Binder Design at the Surface of a Pediococcus Phosphoribohydrolase

Target, cytokinin riboside 5'-monophosphate phosphoribohydrolase from Pediococcus (possibly one domain of it): MKSIRSICVFCGSNTGYDDNFKKITIELADYLAVHHYRLVYGGGRLGLMGVLGNEMLDKGGDVLGVIPKVLVNEKLARIPNDKIITTADISERKQYMLDASDAFIALPGGFGTFEEFFTMLSWSQINLHQNPLALLNVDGFYAPLIQLLNQAAEAGFAPKENLDLFVTAKHIPELFEKMGSFRHTQPTKWTN
Starting binder, a minibinder of 63 residues: SMSLRERVIARLQEVMRRRKRRFREFYARSSDYQELYEELRRANAGDDREIARLQAELRALSR

Structure prediction before any mutation:
């Protein structure tokens, strides 16, 4: 199994209303920095994304920001320019995030976070990558999404083994244990 | 005895593995991520076209 050294984190550009969203984000940054993981992320200044990046930088952690040109104003970005990849568009951003990463974690977020999670899940379904893909289910935030994914498999829209393409936990130590023991199957997207 | 779909997926995996290996190699010798991106963009151009073609082929086989 390939070791994990670089972790891409998807998260909201807002902080949300539950103080635990910010608290777990700070805890994740601490964990990444202490264990010497490189953070790959969207590079933005706002919301949980800004919290994550600022905490990593404050702790001297290794970061790589991947920012599409349409979303960057160089004077607003906090991370050093030599730690940023500026891509032509959002599609290229996701490709470079994939290239740079050994695993993916979704923190709470909005529709962009969900889109990113589903992109990596869909790419895993067709074996474009074999990386662990994780939902950090803070205070049950992802419970409805997990239920919907289970329902899709139960209804026959995805093979049941596709539910093994991601891991979930409510707390960081357990999440990393599951990510470390993750084994990518050779799934099919199609039932029967 | 691999099906056509299985062969397309295997090619996609190989191309994606090549891109990741290339990222690691270029990253190891680069001190500026914008220069890294420019080198990778040029080096990945053929792979990007092949990925697009293979993805379209896979979609056609899934109908």
């Amino acid at each position: 199994m390939k070791s994990i050294r670089s972790i891409c984190v998807f998260c909201g550009s807002n902080t949300g209303y539950d103080d635990n969203f910010k608290k777990i984000t700070i805890e994740l940054a601490d964990y990444l920095a202490v264990h010497h993981y490189r953070l790959v992320y969207g590079g933005g200044r706002l919301g949980l994304m800004g919290v994550l990046g600022n905490e990593m930088l404050d702790k001297g952690g290794d970061v790589l920001g991947v920012i599409p040109k349409v979303l960057v104003n160089e004077k607003l970005a906090r991370i050093p320019n030599d730690k940023i990849i500026t891509t032509a568009d959002i599609s290229e951003r996701k490709q470079y995030m994939l290239d740079a990463s050994d695993a993916f974690i979704a923190l709470p977020g909005g529709f962009g976070t969900f889109e990113e999670f589903f992109t990596m899940l869909s790419w895993s379904q067709i074996n474009l990558h074999q990386n662990p893909l994780a939902l950090l289910n803070v205070d049950g935030f992802y419970a409805p999404l997990i239920q919907l994914l289970n329902q899709a498999a139960e209804a026959g829209f995805a093979p049941k083994e596709n539910l093994d393409l991601f891991v979930t936990a409510k707390h960081i130590p357990e999440l990393f244990e599951k990510m470390g023991s993750f084994r990518h199957t050779q799934p099919t997207k199609w039932t029967n | 005895s691999m099906s056509l779909r299985e062969r397309v997926i295997a090619r996609l995996q190989e191309v994606m593995r090549r891109r990741k290996r290339r990222f690691r190699e270029f990253y190891a010798r680069s001190s500026d991520y914008q220069e890294l991106y420019e080198e990778l963009r040029r080096a990945n151009a053929g792979d990007d076209r092949e990925i697009a073609r293979l993805q379209a082929e896979l979609r056609a086989l899934s109908r």

The site on the target combines three surfaces. A helical stretch offers Glu92, Gln95, Tyr96, Leu98, Asp99 and Ala100. Strands supply Arg38, Leu64, Ile84, Ile85, Thr86 and Thr87, and loops add Asn81, Asp82, Lys83, Asn127 and Leu128. It is therefore greasy in places and negatively charged in others. The binder meets it with two helices joined by a short loop. On helix 1, Arg19 pairs with target Asp99 and Phe23 lies against Asp99 and Ala100. On helix 2, Tyr33 and Tyr37 cover the strands and loops.

Every structure here is a computed model, and the binding outcomes are judged from those models, not measured. Each design is compared with the incumbent, the best design so far.

Design 1. Problem: Does Arg17Gln, on helix 1 of the binder, improve complementarity at the interface with the target? Solution: No, predicted binding is about unchanged, and the starting design stays the incumbent. Arg17 has no steady contact with the target, and Gln17 only grazes target Gln130. A side chain that does so little at the interface probably has little to lose or gain by changing.

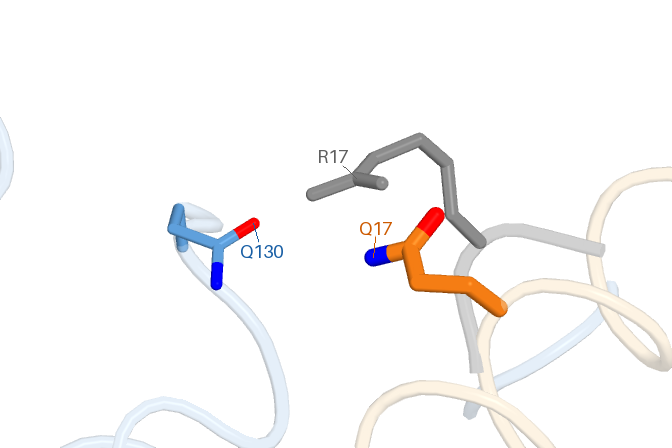
Close-up of Arg17Gln with target Gln130; the old side chain is gray, the new one orange and the target blue. Here and below, any dashes link polar atoms that lie close in one sampled model; the description keeps to bonds found in a majority of the models.

Design 2. Problem: Characterise the binding outcome of Tyr33Ala, at the start of helix 2. Solution: Greatly improved binding, by prediction; Tyr33Ala is carried forward in a new incumbent. Tyr33 packs on target Leu64, Asp82 and Lys83, and its backbone hydrogen-bonds to the backbone of Asp82. Ala33 keeps that backbone bond and sits against Lys83 and Ile84, while the binder's Asp32 gains contact with Asp82. A small side chain may simply suit this spot better, though the contacts alone do not account for so large a gain.

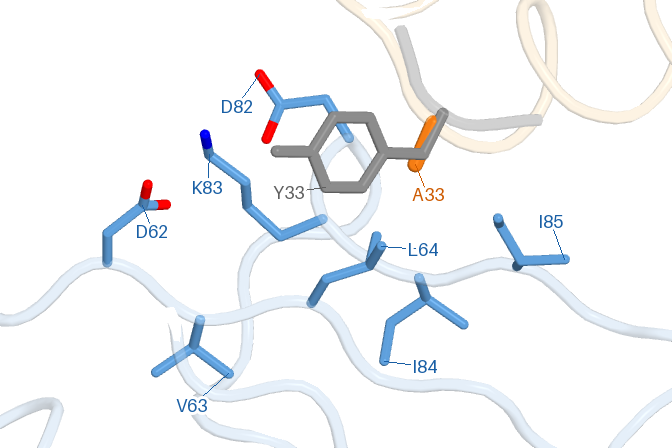
Close-up of Tyr33Ala with target Asp62, Val63, Leu64, Asp82, Lys83, Ile84 and Ile85.

Design 3. Problem: If it isn't too much trouble, could you let me know whether Leu40Ala + Leu58Phe, both on helix 2, is likely to hurt the interaction with the target? Solution: No, the predicted interaction stays about the same, and the incumbent is kept. Leu40 packs on target Tyr96, which Ala40 only brushes. Phe58, in turn, makes firmer contact with Ile126 than Leu58 does. The loss at one position may offset the gain at the other, but the pair cannot show this.

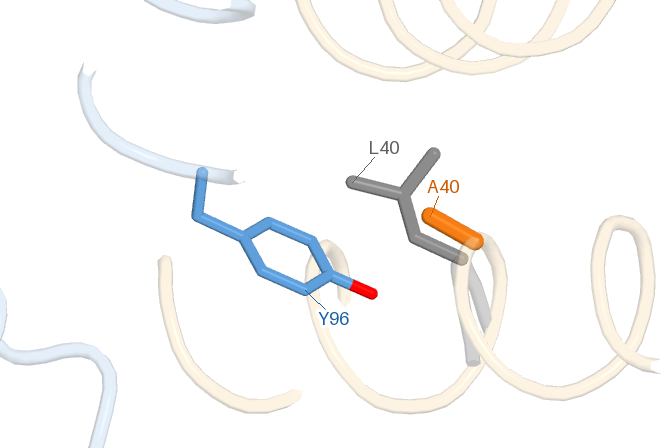
Close-up of Leu40Ala with target Tyr96.

Design 4. Problem: Is Met16Arg + Arg19Val, on helix 1, likely to strengthen binding? Solution: No, it probably weakens it, and the incumbent stands. Arg19 packs on target Gln95 and Asp99 and forms a salt bridge with Asp99; Val19 only skims Asp99. Arg16 forms a salt bridge with Asp99 itself and still touches Leu128, as Met16 does. Since one charge pair replaces another, the loss may lie in the contacts around it, though the two edits are not separated.

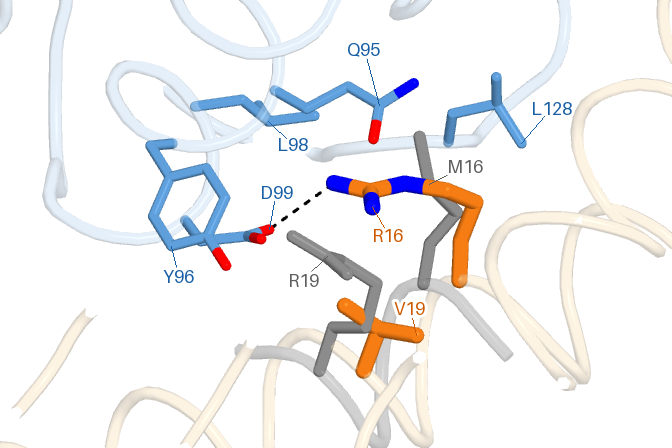
Close-up of Met16Arg + Arg19Val with target Gln95, Tyr96, Leu98, Asp99 and Leu128.

Design 5. Problem: Does Ile9Tyr + Phe23Tyr, on helix 1, improve binding to the target? Solution: No, it makes predicted binding much worse, so neither edit is kept. Tyr9 still packs on target Ile126 and adds Trp190. Tyr23 keeps the contacts of Phe23 with Tyr96, Asp99 and Ala100 and adds a hydrogen bond to Arg38. Elsewhere, the binder's Tyr37 loses its packing on Glu92, and Leu40 its packing on Tyr96. The added polar hydroxyls may fit poorly here, but the contacts do not settle which edit does the harm.

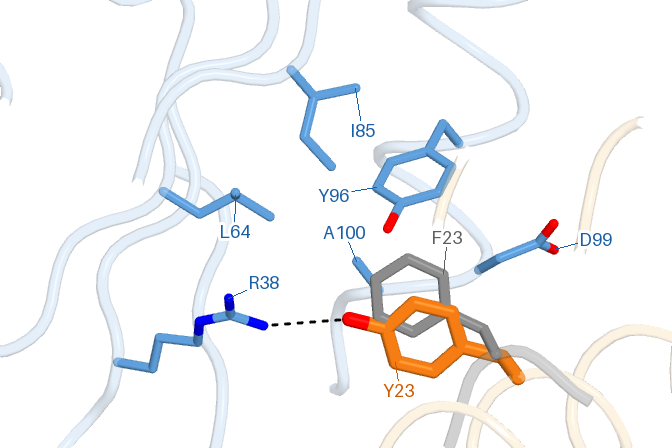
Close-up of Phe23Tyr with target Arg38, Leu64, Ile85, Tyr96, Asp99 and Ala100.

Design 6. Problem: Does Ala33Ile, at the start of helix 2, improve complementarity at the interface with the target? Solution: No, predicted binding worsens, and Ala33 stays in the incumbent. Ile33 reaches more greasy surface, touching target Leu64, Ile84 and Ile85 as well as Asp82. However, the backbone bond to Asp82 disappears, and the binder's neighbouring Asp32 and Gln34 lose their contacts with Asp82 and the backbone of Thr86. The likely reason is size: the bulkier side chain seems to disturb the start of the helix.

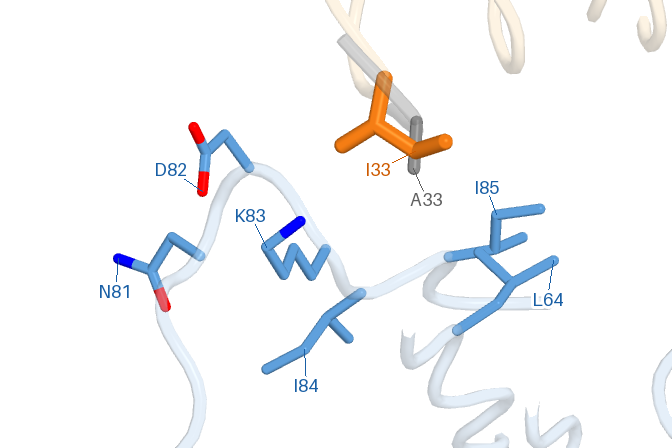
Close-up of Ala33Ile with target Leu64, Asn81, Asp82, Lys83, Ile84 and Ile85.

Design 7. Problem: Characterise the binding outcome of Ile9Phe + Arg19Glu, on helix 1. Solution: Severely impaired binding, by prediction; the incumbent is unchanged. Phe9 keeps contact with target Ile126 and adds Trp190. Arg19, which pairs with Asp99, gives way to Glu19, which puts a second negative charge beside it. That repulsion is a plausible cause, although Ile9Phe is not tested on its own.

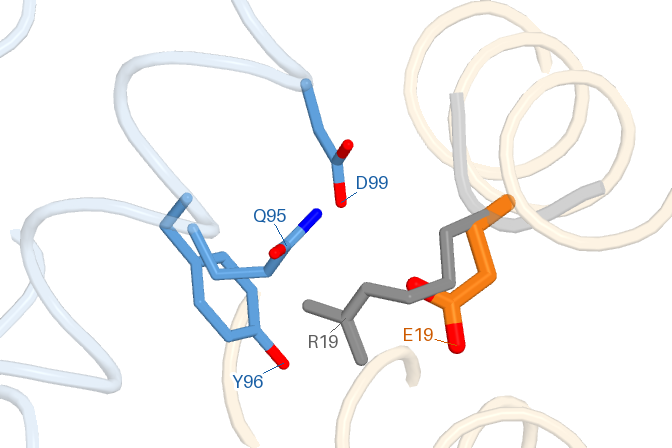
Close-up of Arg19Glu with target Gln95, Tyr96 and Asp99.

Design 8. Problem: If it isn't too much trouble, could you let me know whether Tyr37Trp, on helix 2, is likely to hurt the interaction with the target? Solution: Yes, it likely hurts it, and Tyr37 remains in the incumbent. Tyr37 packs on target Ile85, Thr87, Glu92 and Tyr96 and hydrogen-bonds to Glu92. Trp37 keeps only Ile85 from that set, adding Leu64 and a hydrogen bond to the backbone of Ile84. The larger ring system probably cannot occupy the same place, so it gives up the link to Glu92.

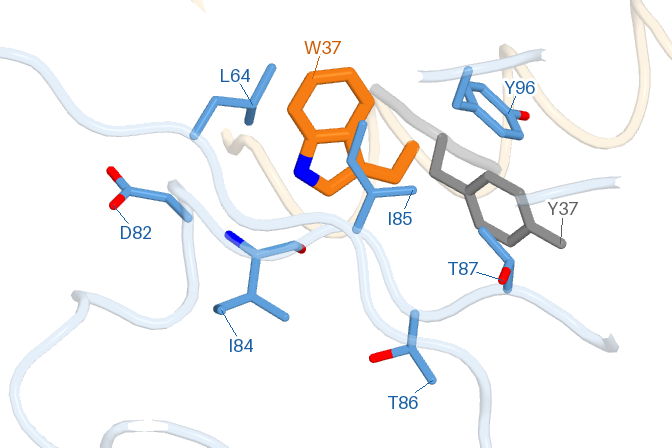
Close-up of Tyr37Trp with target Leu64, Asp82, Ile84, Ile85, Thr86, Thr87 and Tyr96.

Design 9. Problem: Is Arg19Ile + Tyr37Lys, one edit on each helix, likely to strengthen binding? Solution: No, it probably weakens it a great deal, and the incumbent stays. Ile19 packs on target Asp99 but cannot pair with its charge. Lys37 forms a salt bridge with Glu92 and still touches Ile85 and Tyr96, but loses Thr87. The new charge pair evidently does not make up for what the two edits remove together, perhaps including the aromatic ring.

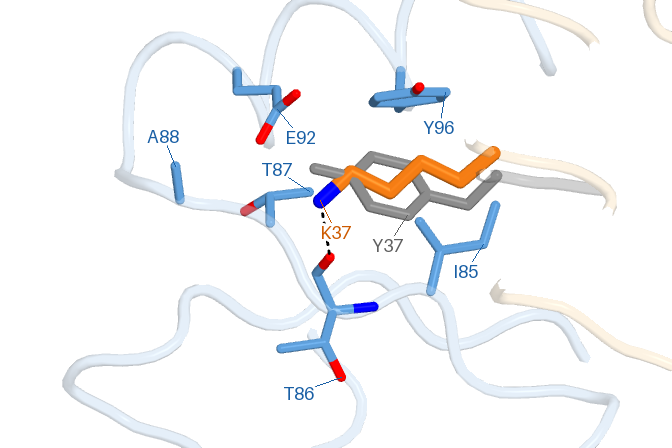
Close-up of Tyr37Lys with target Ile85, Thr86, Thr87, Ala88, Glu92 and Tyr96.

Design 10. Problem: Does Tyr27Trp + Ser31Arg, near the end of helix 1 and in the loop, improve binding to the target? Solution: No, it's roughly neutral by prediction, and neither edit is carried forward. Tyr27 packs on target Arg38; Trp27 does the same and also reaches Leu64. Residue 31 grazes Asp82 both before and after. One aromatic side chain replaces another, which may be why so little changes.

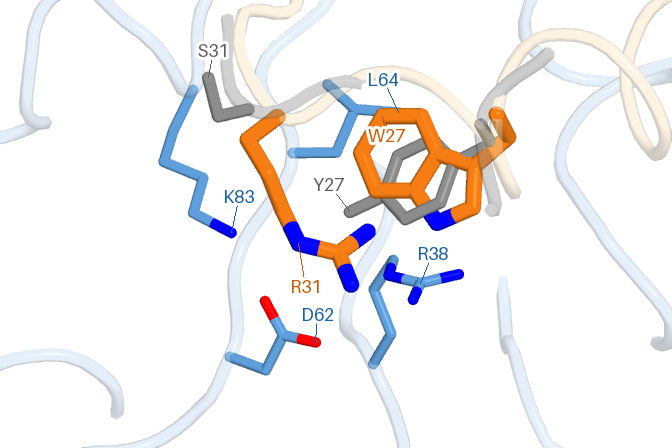
Close-up of Tyr27Trp + Ser31Arg with target Arg38, Asp62, Leu64 and Lys83.

Design 11. Problem: Does Tyr37Trp + Leu40Tyr, on helix 2, improve complementarity at the interface with the target? Solution: No, predicted binding worsens severely, and the incumbent holds. Trp37 is left packing on target Ile85 alone, without the contacts Tyr37 makes with Thr87, Glu92 and Tyr96. Tyr40 still packs on Tyr96 and gains a hydrogen bond to Asp99. Tyr37Trp is already predicted to be harmful by itself, and the added polar contact at position 40 does not rescue it.

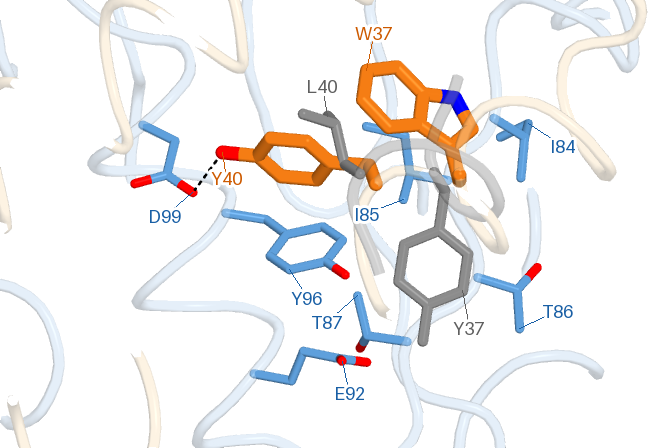
Close-up of Tyr37Trp + Leu40Tyr with target Ile84, Ile85, Thr86, Thr87, Glu92, Tyr96 and Asp99.

Design 12. Problem: Characterise the binding outcome of Phe23Met, on helix 1. Solution: Severely impaired binding, by prediction; Phe23 stays. Met23 touches the same target residues as Phe23 does: Tyr96, Asp99 and Ala100. What it lacks is the aromatic ring, which may matter beside Tyr96. The contacts themselves do not explain a drop of this size.

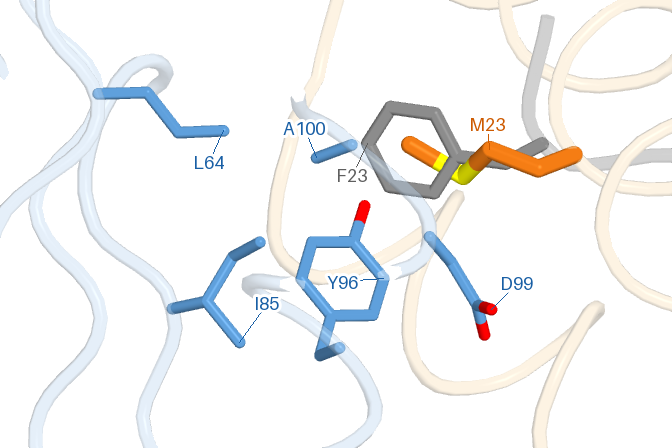
Close-up of Phe23Met with target Leu64, Ile85, Tyr96, Asp99 and Ala100.

Design 13. Problem: If it isn't too much trouble, could you let me know whether Gln55Phe, on helix 2, is likely to hurt the interaction with the target? Solution: No, it should actually help, and Gln55Phe joins a new incumbent. Gln55 has no steady contact with the target, whereas Phe55 packs on Trp123 and Leu128. The binder's Leu12 loses its own contact with Leu128. A greasy aromatic side chain probably suits this greasy patch better than a polar one.

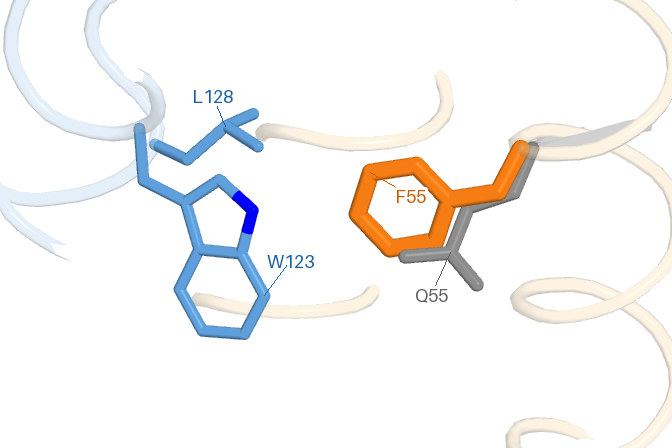
Close-up of Gln55Phe with target Trp123 and Leu128.

Design 14. Problem: Is Gln13Arg + Lys20Phe, on helix 1, likely to strengthen binding? Solution: No, it probably weakens it severely, and the incumbent is kept. Arg13 retains the side-chain hydrogen bond of Gln13 to the backbone of target Ile126 and adds one to that of Asn127. Lys20 packs on Asp99 and hydrogen-bonds to the backbone of Leu98 and Ser101; Phe20 keeps only the packing. Losing those polar links is the likelier cause, though the edits are not tested apart.

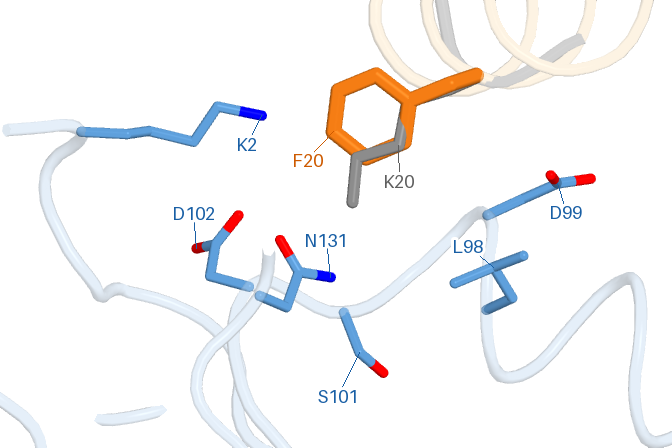
Close-up of Lys20Phe with target Lys2, Leu98, Asp99, Ser101, Asp102 and Asn131.

Design 15. Problem: Does Met16Phe + Asp32Asn, on helix 1 and in the loop, improve binding to the target? Solution: Yes, by prediction, and both edits enter the incumbent. Met16 packs on target Trp123 and Leu128; Phe16 keeps both and adds Gln95 and Leu98. Asn32 still packs on Asp82, now without a negative charge of its own facing that residue. Broader greasy contact and less repulsion could each contribute, and the pair does not say how much.

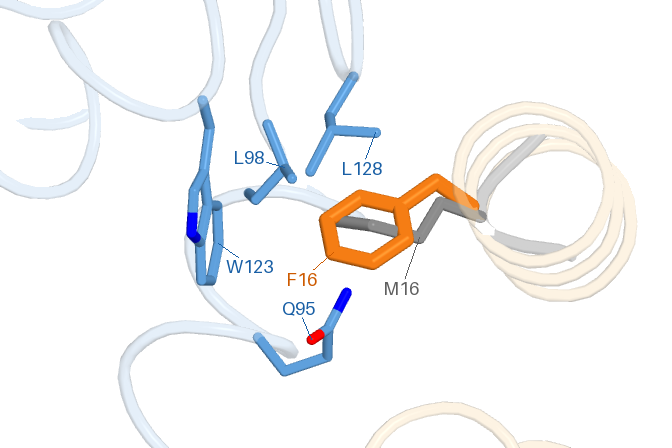
Close-up of Met16Phe with target Gln95, Leu98, Trp123 and Leu128.

The last incumbent is the best design overall. It carries Tyr33Ala, Gln55Phe, Met16Phe and Asp32Asn, and is predicted to bind far better than the start.

Final binder: SMSLRERVIARLQEVFRRRKRRFREFYARSSNAQELYEELRRANAGDDREIARLFAELRALSR

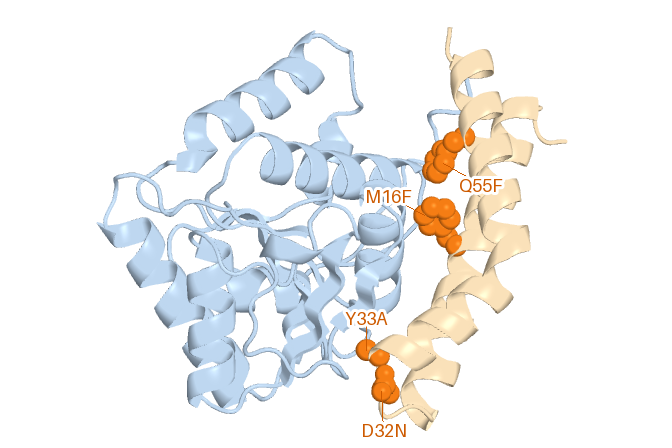
The whole final complex, with the target in pale blue, the binder in pale orange and the side chains that differ from the start as orange spheres.

What this target wants from a binder, as far as the predictions go, is a match to each part of its mixed surface. Near target Trp123 and Leu128 they favor aromatic side chains: Phe55 helps by itself, and Phe16 helps alongside Asp32Asn. Against Tyr96, Asp99 and Ala100 they favor Phe23; Met is much worse there, and Tyr loses in a pair. Tyr37 is favored beside Ile85 and Glu92, since Trp weakens binding alone and Lys fails in a pair.

Position 33, by Asp82, calls for a small side chain: Ala is preferred to both Tyr and Ile. Asp99 appears to want a positive partner at position 19, where Val, Glu and Ile all appear in losing pairs, so the case is suggestive, not proven. Lys20 is likewise best left polar, with the same caution. Positions 17 and 27 look more tolerant. The changes to avoid are bulk at 33, the loss of the aromatic ring at 23, and negative charge facing Asp99.